# Fitting an antibody to an arginine-rich methyltransferase surface

How does a protein grip a surface studded with arginines? Their charges invite acidic partners, their flat ends can pack against rings, and the loops between them offer backbone hydrogen bonds, but each contact must repay the cost of displacing water. Our target is methylated-DNA--[protein]-cysteine S-methyltransferase from Candidatus Peribacteria, possibly just one domain of it. All structures and outcomes here are computed, not measured.

Target sequence: MHRKAILQWAAAHIEKADLSSALRSKALRELERYFSGSCSCRMDVPLPGTAFQRLVWRSLIRVPFGHTITYGELATRIGHPRAARAVGTALRKNPLPILVPCHRVVPASGGIGEYVGGTPRKRWLLQFERTGR

Starting antibody Fv: VH: EVQLQQSGAELVKPGASVKLSCTASGFTLTSYEMHWVKQRPEQGLEWIGRIDPKIGGARYDPKFQGKATITADTSSNSAYLQVSSLTSEDTAVYYCARGIRTTLDMDYWGQGTSVTVSS VL: DIQMTQTTSSLSASLGDRVTISCRASQDVSSYLNWYQQKPDGTVKLLIYYASKLQSGVPSRFSGSGSGTDYSLTISNLEQEDVATYFCQQLYGVSFTFGGGTKLEIK

Computed backbone of the complex, before any changes:
Amino acid sequence: MHRKAILQWAAAHIEKADLSSALRSKALRELERYFSGSCSCRMDVPLPGTAFQRLVWRSLIRVPFGHTITYGELATRIGHPRAARAVGTALRKNPLPILVPCHRVVPASGGIGEYVGGTPRKRWLLQFERTGR
Amino acid sequence: EVQLQQSGAELVKPGASVKLSCTASGFTLTSYEMHWVKQRPEQGLEWIGRIDPKIGGARYDPKFQGKATITADTSSNSAYLQVSSLTSEDTAVYYCARGIRTTLDMDYWGQGTSVTVSS
Amino acid sequence: DIQMTQTTSSLSASLGDRVTISCRASQDVSSYLNWYQQKPDGTVKLLIYYASKLQSGVPSRFSGSGSGTDYSLTISNLEQEDVATYFCQQLYGVSFTFGGGTKLEIK
Repeated sequence: MHRKAILQWAAAHIEKADLSSALRSKALRELERYFSGSCSCRMDVPLPGTAFQRLVWRSLIRVPFGHTITYGELATRIGHPRAARAVGTALRKNPLPILVPCHRVVPASGGIGEYVGGTPRKRWLLQFERTGR
Repeated sequence: EVQLQQSGAELVKPGASVKLSCTASGFTLTSYEMHWVKQRPEQGLEWIGRIDPKIGGARYDPKFQGKATITADTSSNSAYLQVSSLTSEDTAVYYCARGIRTTLDMDYWGQGTSVTVSS
Repeated sequence: DIQMTQTTSSLSASLGDRVTISCRASQDVSSYLNWYQQKPDGTVKLLIYYASKLQSGVPSRFSGSGSGTDYSLTISNLEQEDVATYFCQQLYGVSFTFGGGTKLEIK
């Protein structure tokens, strides 16, 4: 998996999102800073979706670079401790991969789990955050 | 029982390098991460960086980029910190600490290694 | 980087007292904050992680609280063995910085 390809994939989601020109430019700059390894990128952008989906995505934005969290732990943080499966469903509908870091959510059993961008991209992102490579 | 045994005290000259070791017992190094922390005399703690021994990559505080090198040897269940181009500011106690792979919490610490940089 | 401030560098209290040690972050660390105890002999132990979760084997008289930028460690019913320096640490940024420490003595 090549860094440039993952960046282009994530940038395409930003280009498709219903964002003002200023917000789109800021989002693209934050995406580039992510690949330089220099920030725990938090950016408030409008997130379309149901109230539950937005709750999941906003809580997920607070999980920092290099950390992971389980589906159950994320469900607990949003006040719905029994909703781990519903959290997984909301993560598959993530409109802004990387900026909303759904790749940081993993199964309690270990391993990588599923990802909106496919398992190879998720594996790459997790390894990059641990090692810079 | 979980233990981190660090190498003994070092007296070194300015401009030299030093390599400190941290050997784990009671757990397998590849199931965790290893952090390194510096404490100068009568000062606070400074996080140097961390290594993932399973995949071999390290990350550093920017102040230690190029100054510190963190490595691991899974066959000896050990992690290492090398500090180069030593100055008097490198005189400190250096700790290793085990990190939880998911949350990175530093749950067990070694006893510390004293390094003195003197002419 | 994220700067951590412990404004009280030294604190004296009596046995049985309730003491509170404060820690402020230069930006929101979203409860990614730990507390450590360093004994006079240099031994370091994790007390509290994720702002308020008690580490296994740590006495329940230790507790953590706070959110955002402001966090506290509380020691209830102070004991002689609690003589130590206490450090907060944020784990939110790319660098995991510590506060300057608060030295606790018993008078």

Binder residues are labelled HC (heavy chain) or LC (light chain); unlabelled residues are the target's. Numbering is sequential along each chain. Each round is compared with the working design, the best so far.

## Round 1: HC Ile55Tyr and HC Gly57Asn

Q: In CDR-H2, HC Ile55 packs against Gln127 and Thr131, while HC Gly57 grazes Thr131. Do HC Ile55Tyr and HC Gly57Asn disrupt the predicted association?

A: Yes, severely, and we keep the starting design. No reliable pose emerges. The larger side chains may crowd this helix, but we cannot single out either.

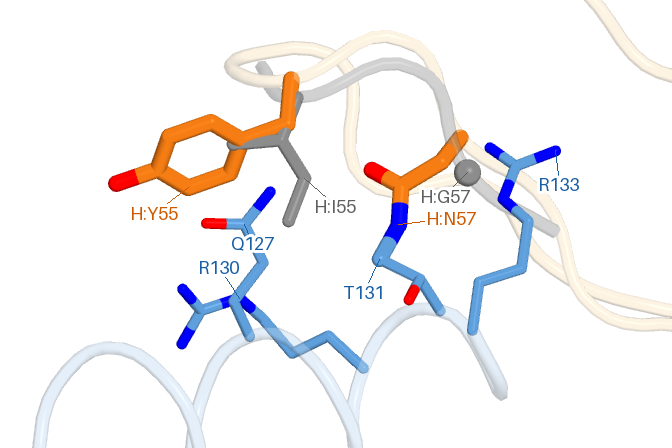
HC Ile55Tyr and HC Gly57Asn near Gln127, Arg130 and Thr131, with old side chains gray, new ones orange and target residues blue. Throughout, dashed lines are the polar contacts of just the one model drawn; the discussion ignores those that don't recur across predictions.

## Round 2: HC Glu33Asp

Q: HC Glu33, in CDR-H1, forms a salt bridge with Arg130. Weaker or stronger: the binder with HC Glu33Asp?

A: Stronger, by prediction, so this becomes the working design. The bridge survives, and LC Val94 gains packing on Ser38. The shorter acid may hold Arg130 with less flexibility to lose.

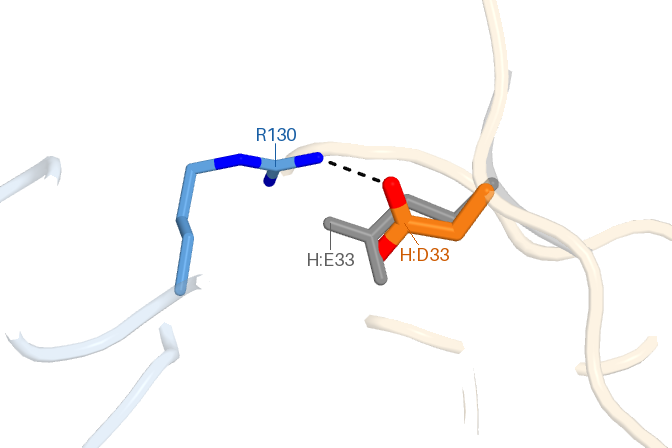
HC Glu33Asp beside Arg130.

## Round 3: HC Leu104Phe and LC Gly93Ser

Q: HC Leu104, in CDR-H3, packs on His67; LC Gly93, in CDR-L3, makes no lasting contact. Would you say HC Leu104Phe with LC Gly93Ser tends to improve or spoil binding?

A: The pair is predicted to improve it, and both are carried forward. The ring covers Gly66 as well as His67, while the serine makes no steady contact. CDR-H2 loses some packing, but HC Arg59 gains a hydrogen bond to the Gly37 backbone. Broader loop coverage plausibly helps, though neither mutation is isolated.

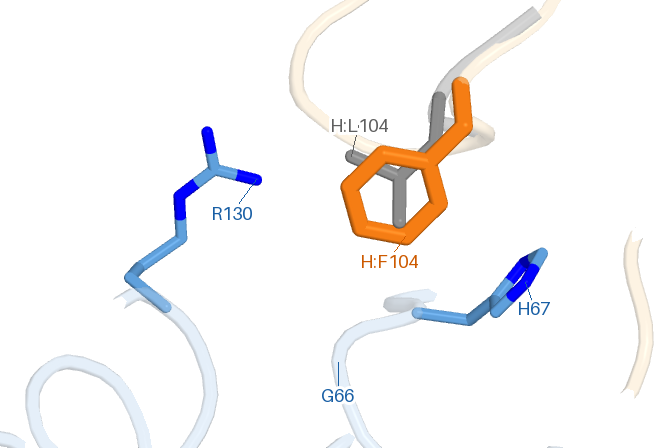
HC Leu104Phe with Gly66, His67 and Arg130.

## Round 4: HC Thr103Ser and LC Ser95Tyr

Q: HC Thr103 now only brushes His67 and Thr68, and LC Ser95 has no steady partner. With HC Thr103Ser and LC Ser95Tyr, would the complex be more or less stable?

A: More stable, as modelled, and both join the working design. The new serine brushes His67 and the tyrosine finds no partner, so the contacts do not explain the gain.

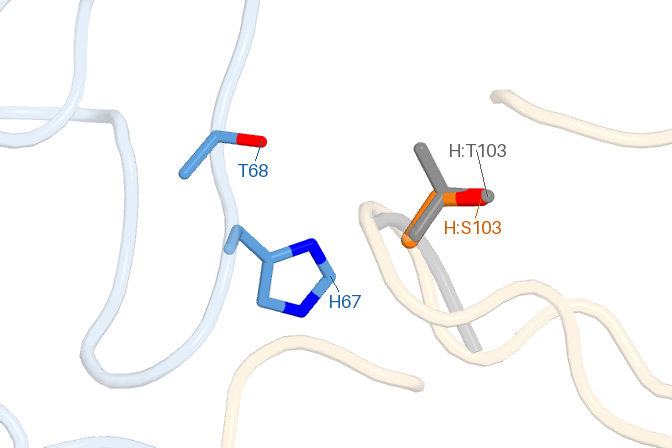
HC Thr103Ser near His67 and Thr68.

## Round 5: HC Phe104Asn

Q: HC Phe104 lies against Gly66 and His67. Does HC Phe104Asn disrupt the association?

A: Yes, the predicted loss is large, and phenylalanine stays. Asparagine hydrogen-bonds to the Gly66 backbone but gives up the packing. A polar contact that water could also supply seems a poor trade for a broad nonpolar face.

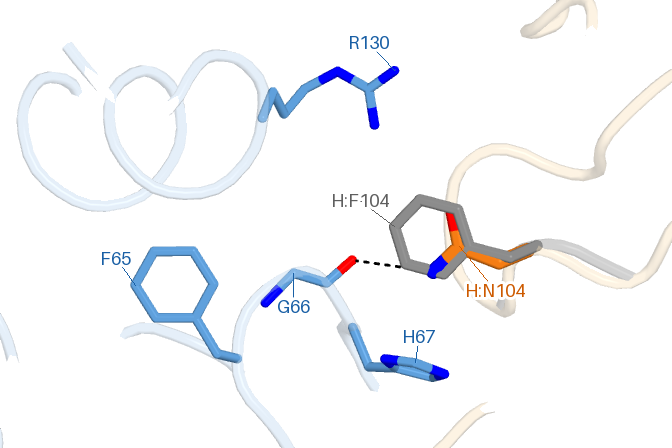
HC Phe104Asn with Phe65, Gly66 and His67.

## Round 6: HC Thr102Val and LC Ser30Asp

Q: HC Thr102 pairs backbone to backbone with Thr68. LC Ser30, in CDR-L1, hydrogen-bonds to Arg42 and Arg62. Weaker or stronger with HC Thr102Val and LC Ser30Asp?

A: Weaker, by prediction, so both are dropped. Valine keeps the backbone bond and aspartate bridges both arginines, but LC Tyr32 loses its packing on Val63. Since LC Asp28 already pairs with these arginines, another acid may add little; the lost threonine hydroxyl could also matter.

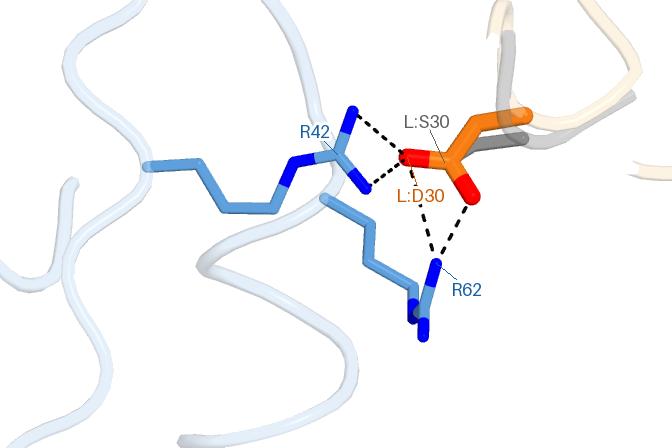
LC Ser30Asp with Arg42 and Arg62.

## Round 7: HC Arg50Trp

Q: HC Arg50, in CDR-H2, hydrogen-bonds to the backbone of Arg130 despite their like charges. Does HC Arg50Trp tend to improve or spoil binding?

A: It is predicted to spoil it badly, and arginine stays. Tryptophan packs on Arg130, but the backbone bond goes, as do LC contacts with Arg42 and Val63. That bond may outweigh the repulsion, or the bulky ring may shift the antibody.

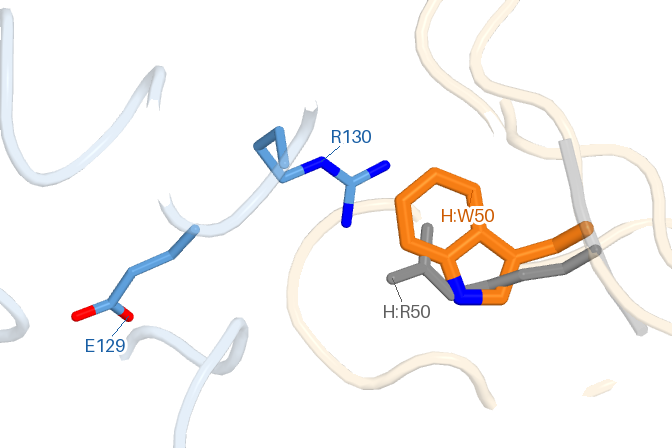
HC Arg50Trp near Glu129 and Arg130.

## Round 8: HC Arg59Leu and HC Phe104Gln

Q: HC Arg59 bonds to the Gly37 backbone, and HC Phe104 covers Gly66 and His67. Would HC Arg59Leu with HC Phe104Gln make the complex more or less stable?

A: Much less stable, as computed; neither is kept. Leucine packs on Thr131, glutamine makes no lasting contact, and the HC Asp33 bridge to Arg130 breaks. This echoes round 5, though the leucine may share the blame.

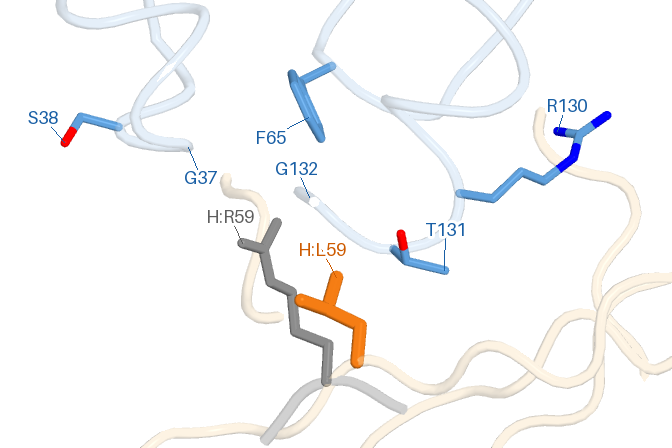
HC Arg59Leu near Gly37, Phe65 and Thr131.

## Round 9: HC Asp33Glu and HC Ser103Thr

Q: HC Asp33 bridges to Arg130, and HC Ser103 skims His67. Do HC Asp33Glu and HC Ser103Thr, both returns to starting residues, disrupt the association?

A: Yes, greatly in the prediction, so the working design stands. Both contacts persist, leaving the loss unexplained, though it agrees with round 2's preference for the shorter acid.

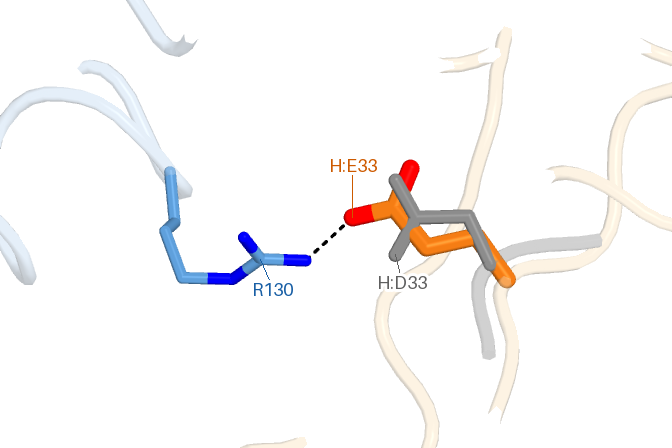
HC Asp33Glu beside Arg130.

## Round 10: LC Tyr50Arg and LC Leu91His

Q: LC Tyr50, in CDR-L2, packs on and hydrogen-bonds to Arg77. LC Leu91, in CDR-L3, bonds through its backbone to His67. Weaker or stronger with LC Tyr50Arg and LC Leu91His?

A: Predicted weaker; both are set aside. The new histidine hydrogen-bonds to His67, but the new arginine only brings a like charge near Arg77. Trading a ring for repulsion is a likely, unisolated cause.

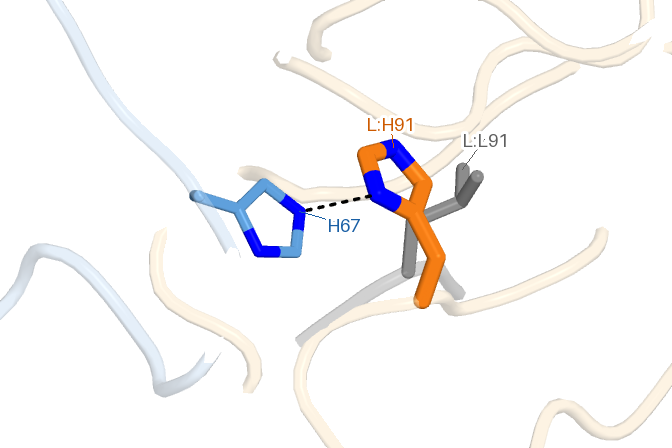
LC Leu91His beside His67.

## Round 11: LC Ser30Pro and LC Leu91Phe

Q: LC Ser30 bonds to Arg42 and Arg62, and the LC Leu91 backbone to His67. Would you expect LC Ser30Pro with LC Leu91Phe to improve or spoil binding?

A: They spoil predicted binding heavily and are discarded. No trustworthy pose remains to inspect. Proline removes a hydroxyl and constrains the loop, while phenylalanine adds bulk; either could be responsible.

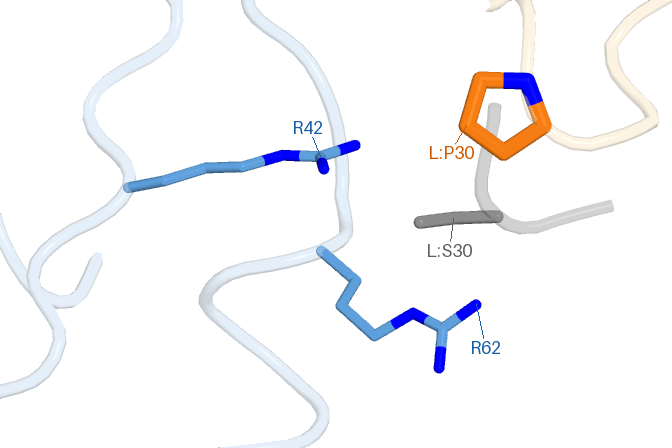
LC Ser30Pro near Arg42 and Arg62.

## Round 12: HC Ser103His and LC Leu91Pro

Q: HC Ser103 skims His67, which the LC Leu91 backbone hydrogen-bonds. With HC Ser103His and LC Leu91Pro, is the complex more or less stable?

A: Far less stable in the model, so we keep neither. Proline retains the bond and packs on His67, which the new histidine only grazes. However, the backbone bonds from HC Arg101 to Arg130 and HC Thr102 to Thr68 vanish, suggesting that CDR-H3 is displaced.

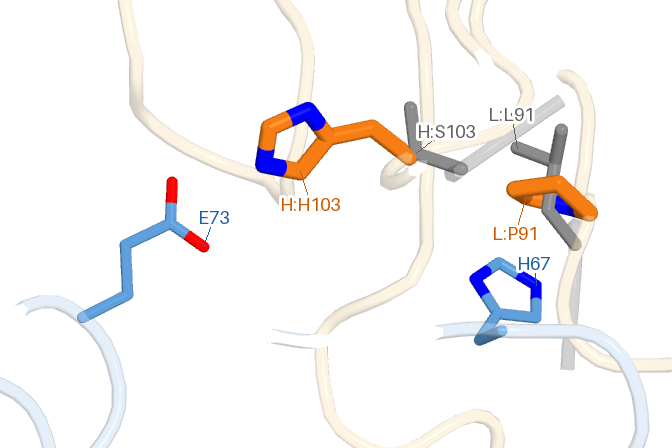
LC Leu91Pro and HC Ser103His with His67 and Glu73.

## Round 13: HC Ile55Glu and LC Tyr32Asn

Q: HC Ile55 now packs on Arg130 and Thr131. LC Tyr32, in CDR-L1, packs on Val63, Pro64 and His67 and hydrogen-bonds to Arg77. Do HC Ile55Glu and LC Tyr32Asn disrupt the association?

A: Yes, the computed drop is steep, and both are rejected. Glutamate just reaches Gln127, forming no salt bridge, and asparagine retains only Pro64. Both shed packing, so this round cannot divide the cost.

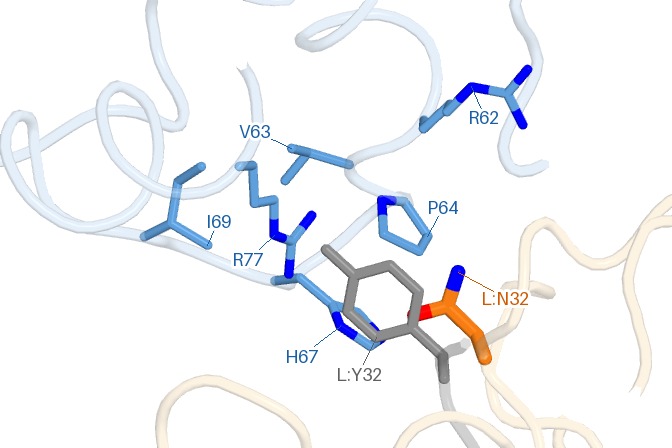
LC Tyr32Asn with Val63, Pro64, His67 and Arg77.

## Round 14: LC Ser30Glu and LC Tyr50Leu

Q: LC Ser30 bonds to Arg42 and Arg62, and LC Tyr50 holds Arg77. Weaker or stronger with LC Ser30Glu and LC Tyr50Leu?

A: Much weaker, by prediction; the working design is unchanged. Glutamate bridges both arginines, but LC Asp28 loses its bridge to Arg62, and leucine lets go of Arg77. The acids may compete, and leucine lacks tyrosine's ring and hydroxyl.

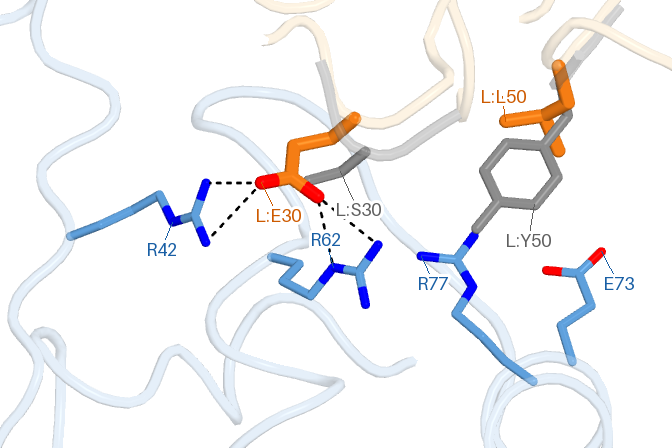
LC Ser30Glu and LC Tyr50Leu with Arg42, Arg62 and Arg77.

## Round 15: HC Arg101Asp and HC Ser103Tyr

Q: HC Arg101 bonds through its backbone to Arg130, close to that like charge, and HC Ser103 brushes His67. Do HC Arg101Asp and HC Ser103Tyr tend to improve or spoil binding?

A: They are predicted to spoil it severely and are not retained. Without a credible pose, we can only guess that charge reversal or added bulk reshapes CDR-H3.

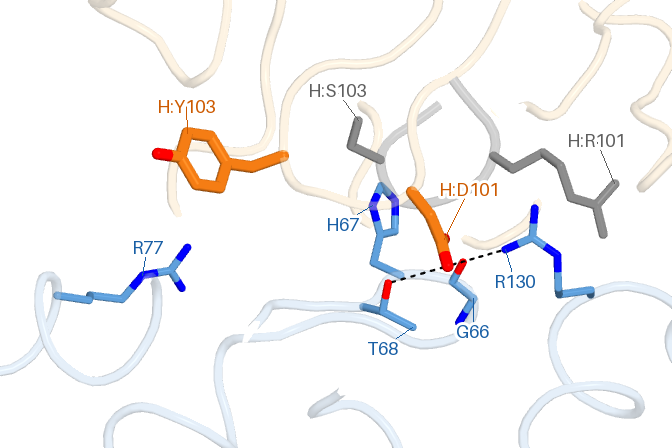
HC Arg101Asp and HC Ser103Tyr near His67, Thr68 and Arg130.

## Round 16: HC Thr102Ser and LC Tyr32Asn

Q: HC Thr102 pairs with the Thr68 backbone, while LC Tyr32 touches Val63, Pro64, His67 and Arg77. Would HC Thr102Ser with LC Tyr32Asn leave the complex more or less stable?

A: About equally stable, as modelled, so the working design stays. Serine keeps the backbone bond and adds packing on Thr68; asparagine again retains only Pro64. Either serine compensates, or the tyrosine is dispensable and HC Ile55Glu drove round 13's loss.

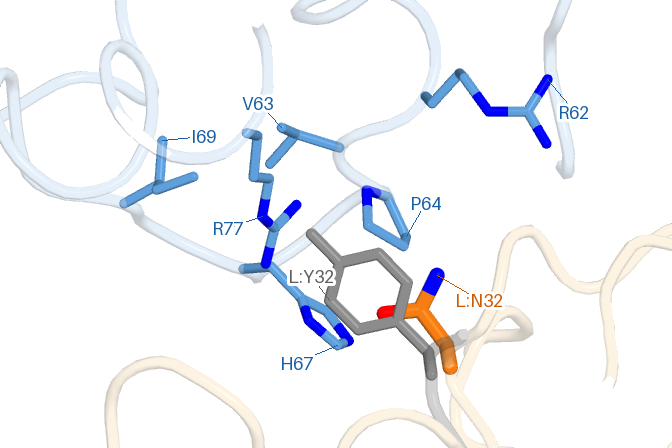
LC Tyr32Asn with Val63, Pro64, His67 and Arg77.

## What this target wants

The best design comes from round 4 and carries HC Glu33Asp, HC Thr103Ser, HC Leu104Phe, LC Gly93Ser and LC Ser95Tyr. It is predicted to bind far better than the start, with a confidently modelled interface.

Final sequence: VH: EVQLQQSGAELVKPGASVKLSCTASGFTLTSYDMHWVKQRPEQGLEWIGRIDPKIGGARYDPKFQGKATITADTSSNSAYLQVSSLTSEDTAVYYCARGIRTSFDMDYWGQGTSVTVSS VL: DIQMTQTTSSLSASLGDRVTISCRASQDVSSYLNWYQQKPDGTVKLLIYYASKLQSGVPSRFSGSGSGTDYSLTISNLEQEDVATYFCQQLYSVYFTFGGGTKLEIK

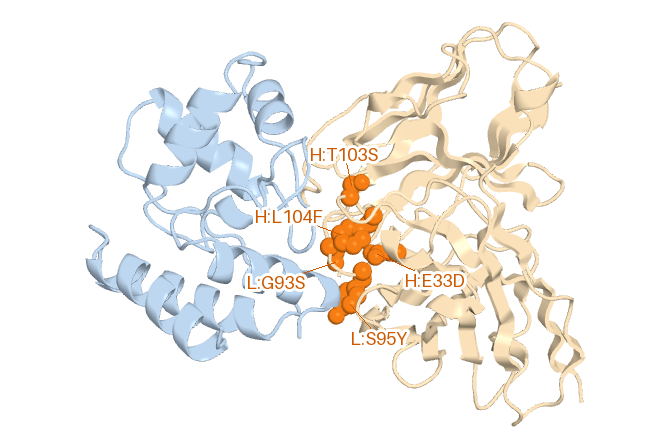
The final complex, with the target pale blue, the binder pale orange and side chains that differ from the start as orange spheres.

Around Arg130, the predictions favor a short acid at HC 33, alongside HC Asp52, and the backbone-binding HC Arg50. Against Gly66 and His67, they favor an aromatic face at HC 104, with the HC 102 and LC 91 backbones bonding to Thr68 and His67.

With less certainty, because these positions changed only in pairs, they favor nonpolar HC Ile55, small HC Ser103, neutral LC Ser30 beside LC Asp28 at Arg42 and Arg62, and LC Tyr50 against Arg77.

They argue against polar amides at HC 104, tryptophan at HC 50, and adding acids merely because an arginine is near. On this surface, more salt bridges do not guarantee better predicted binding.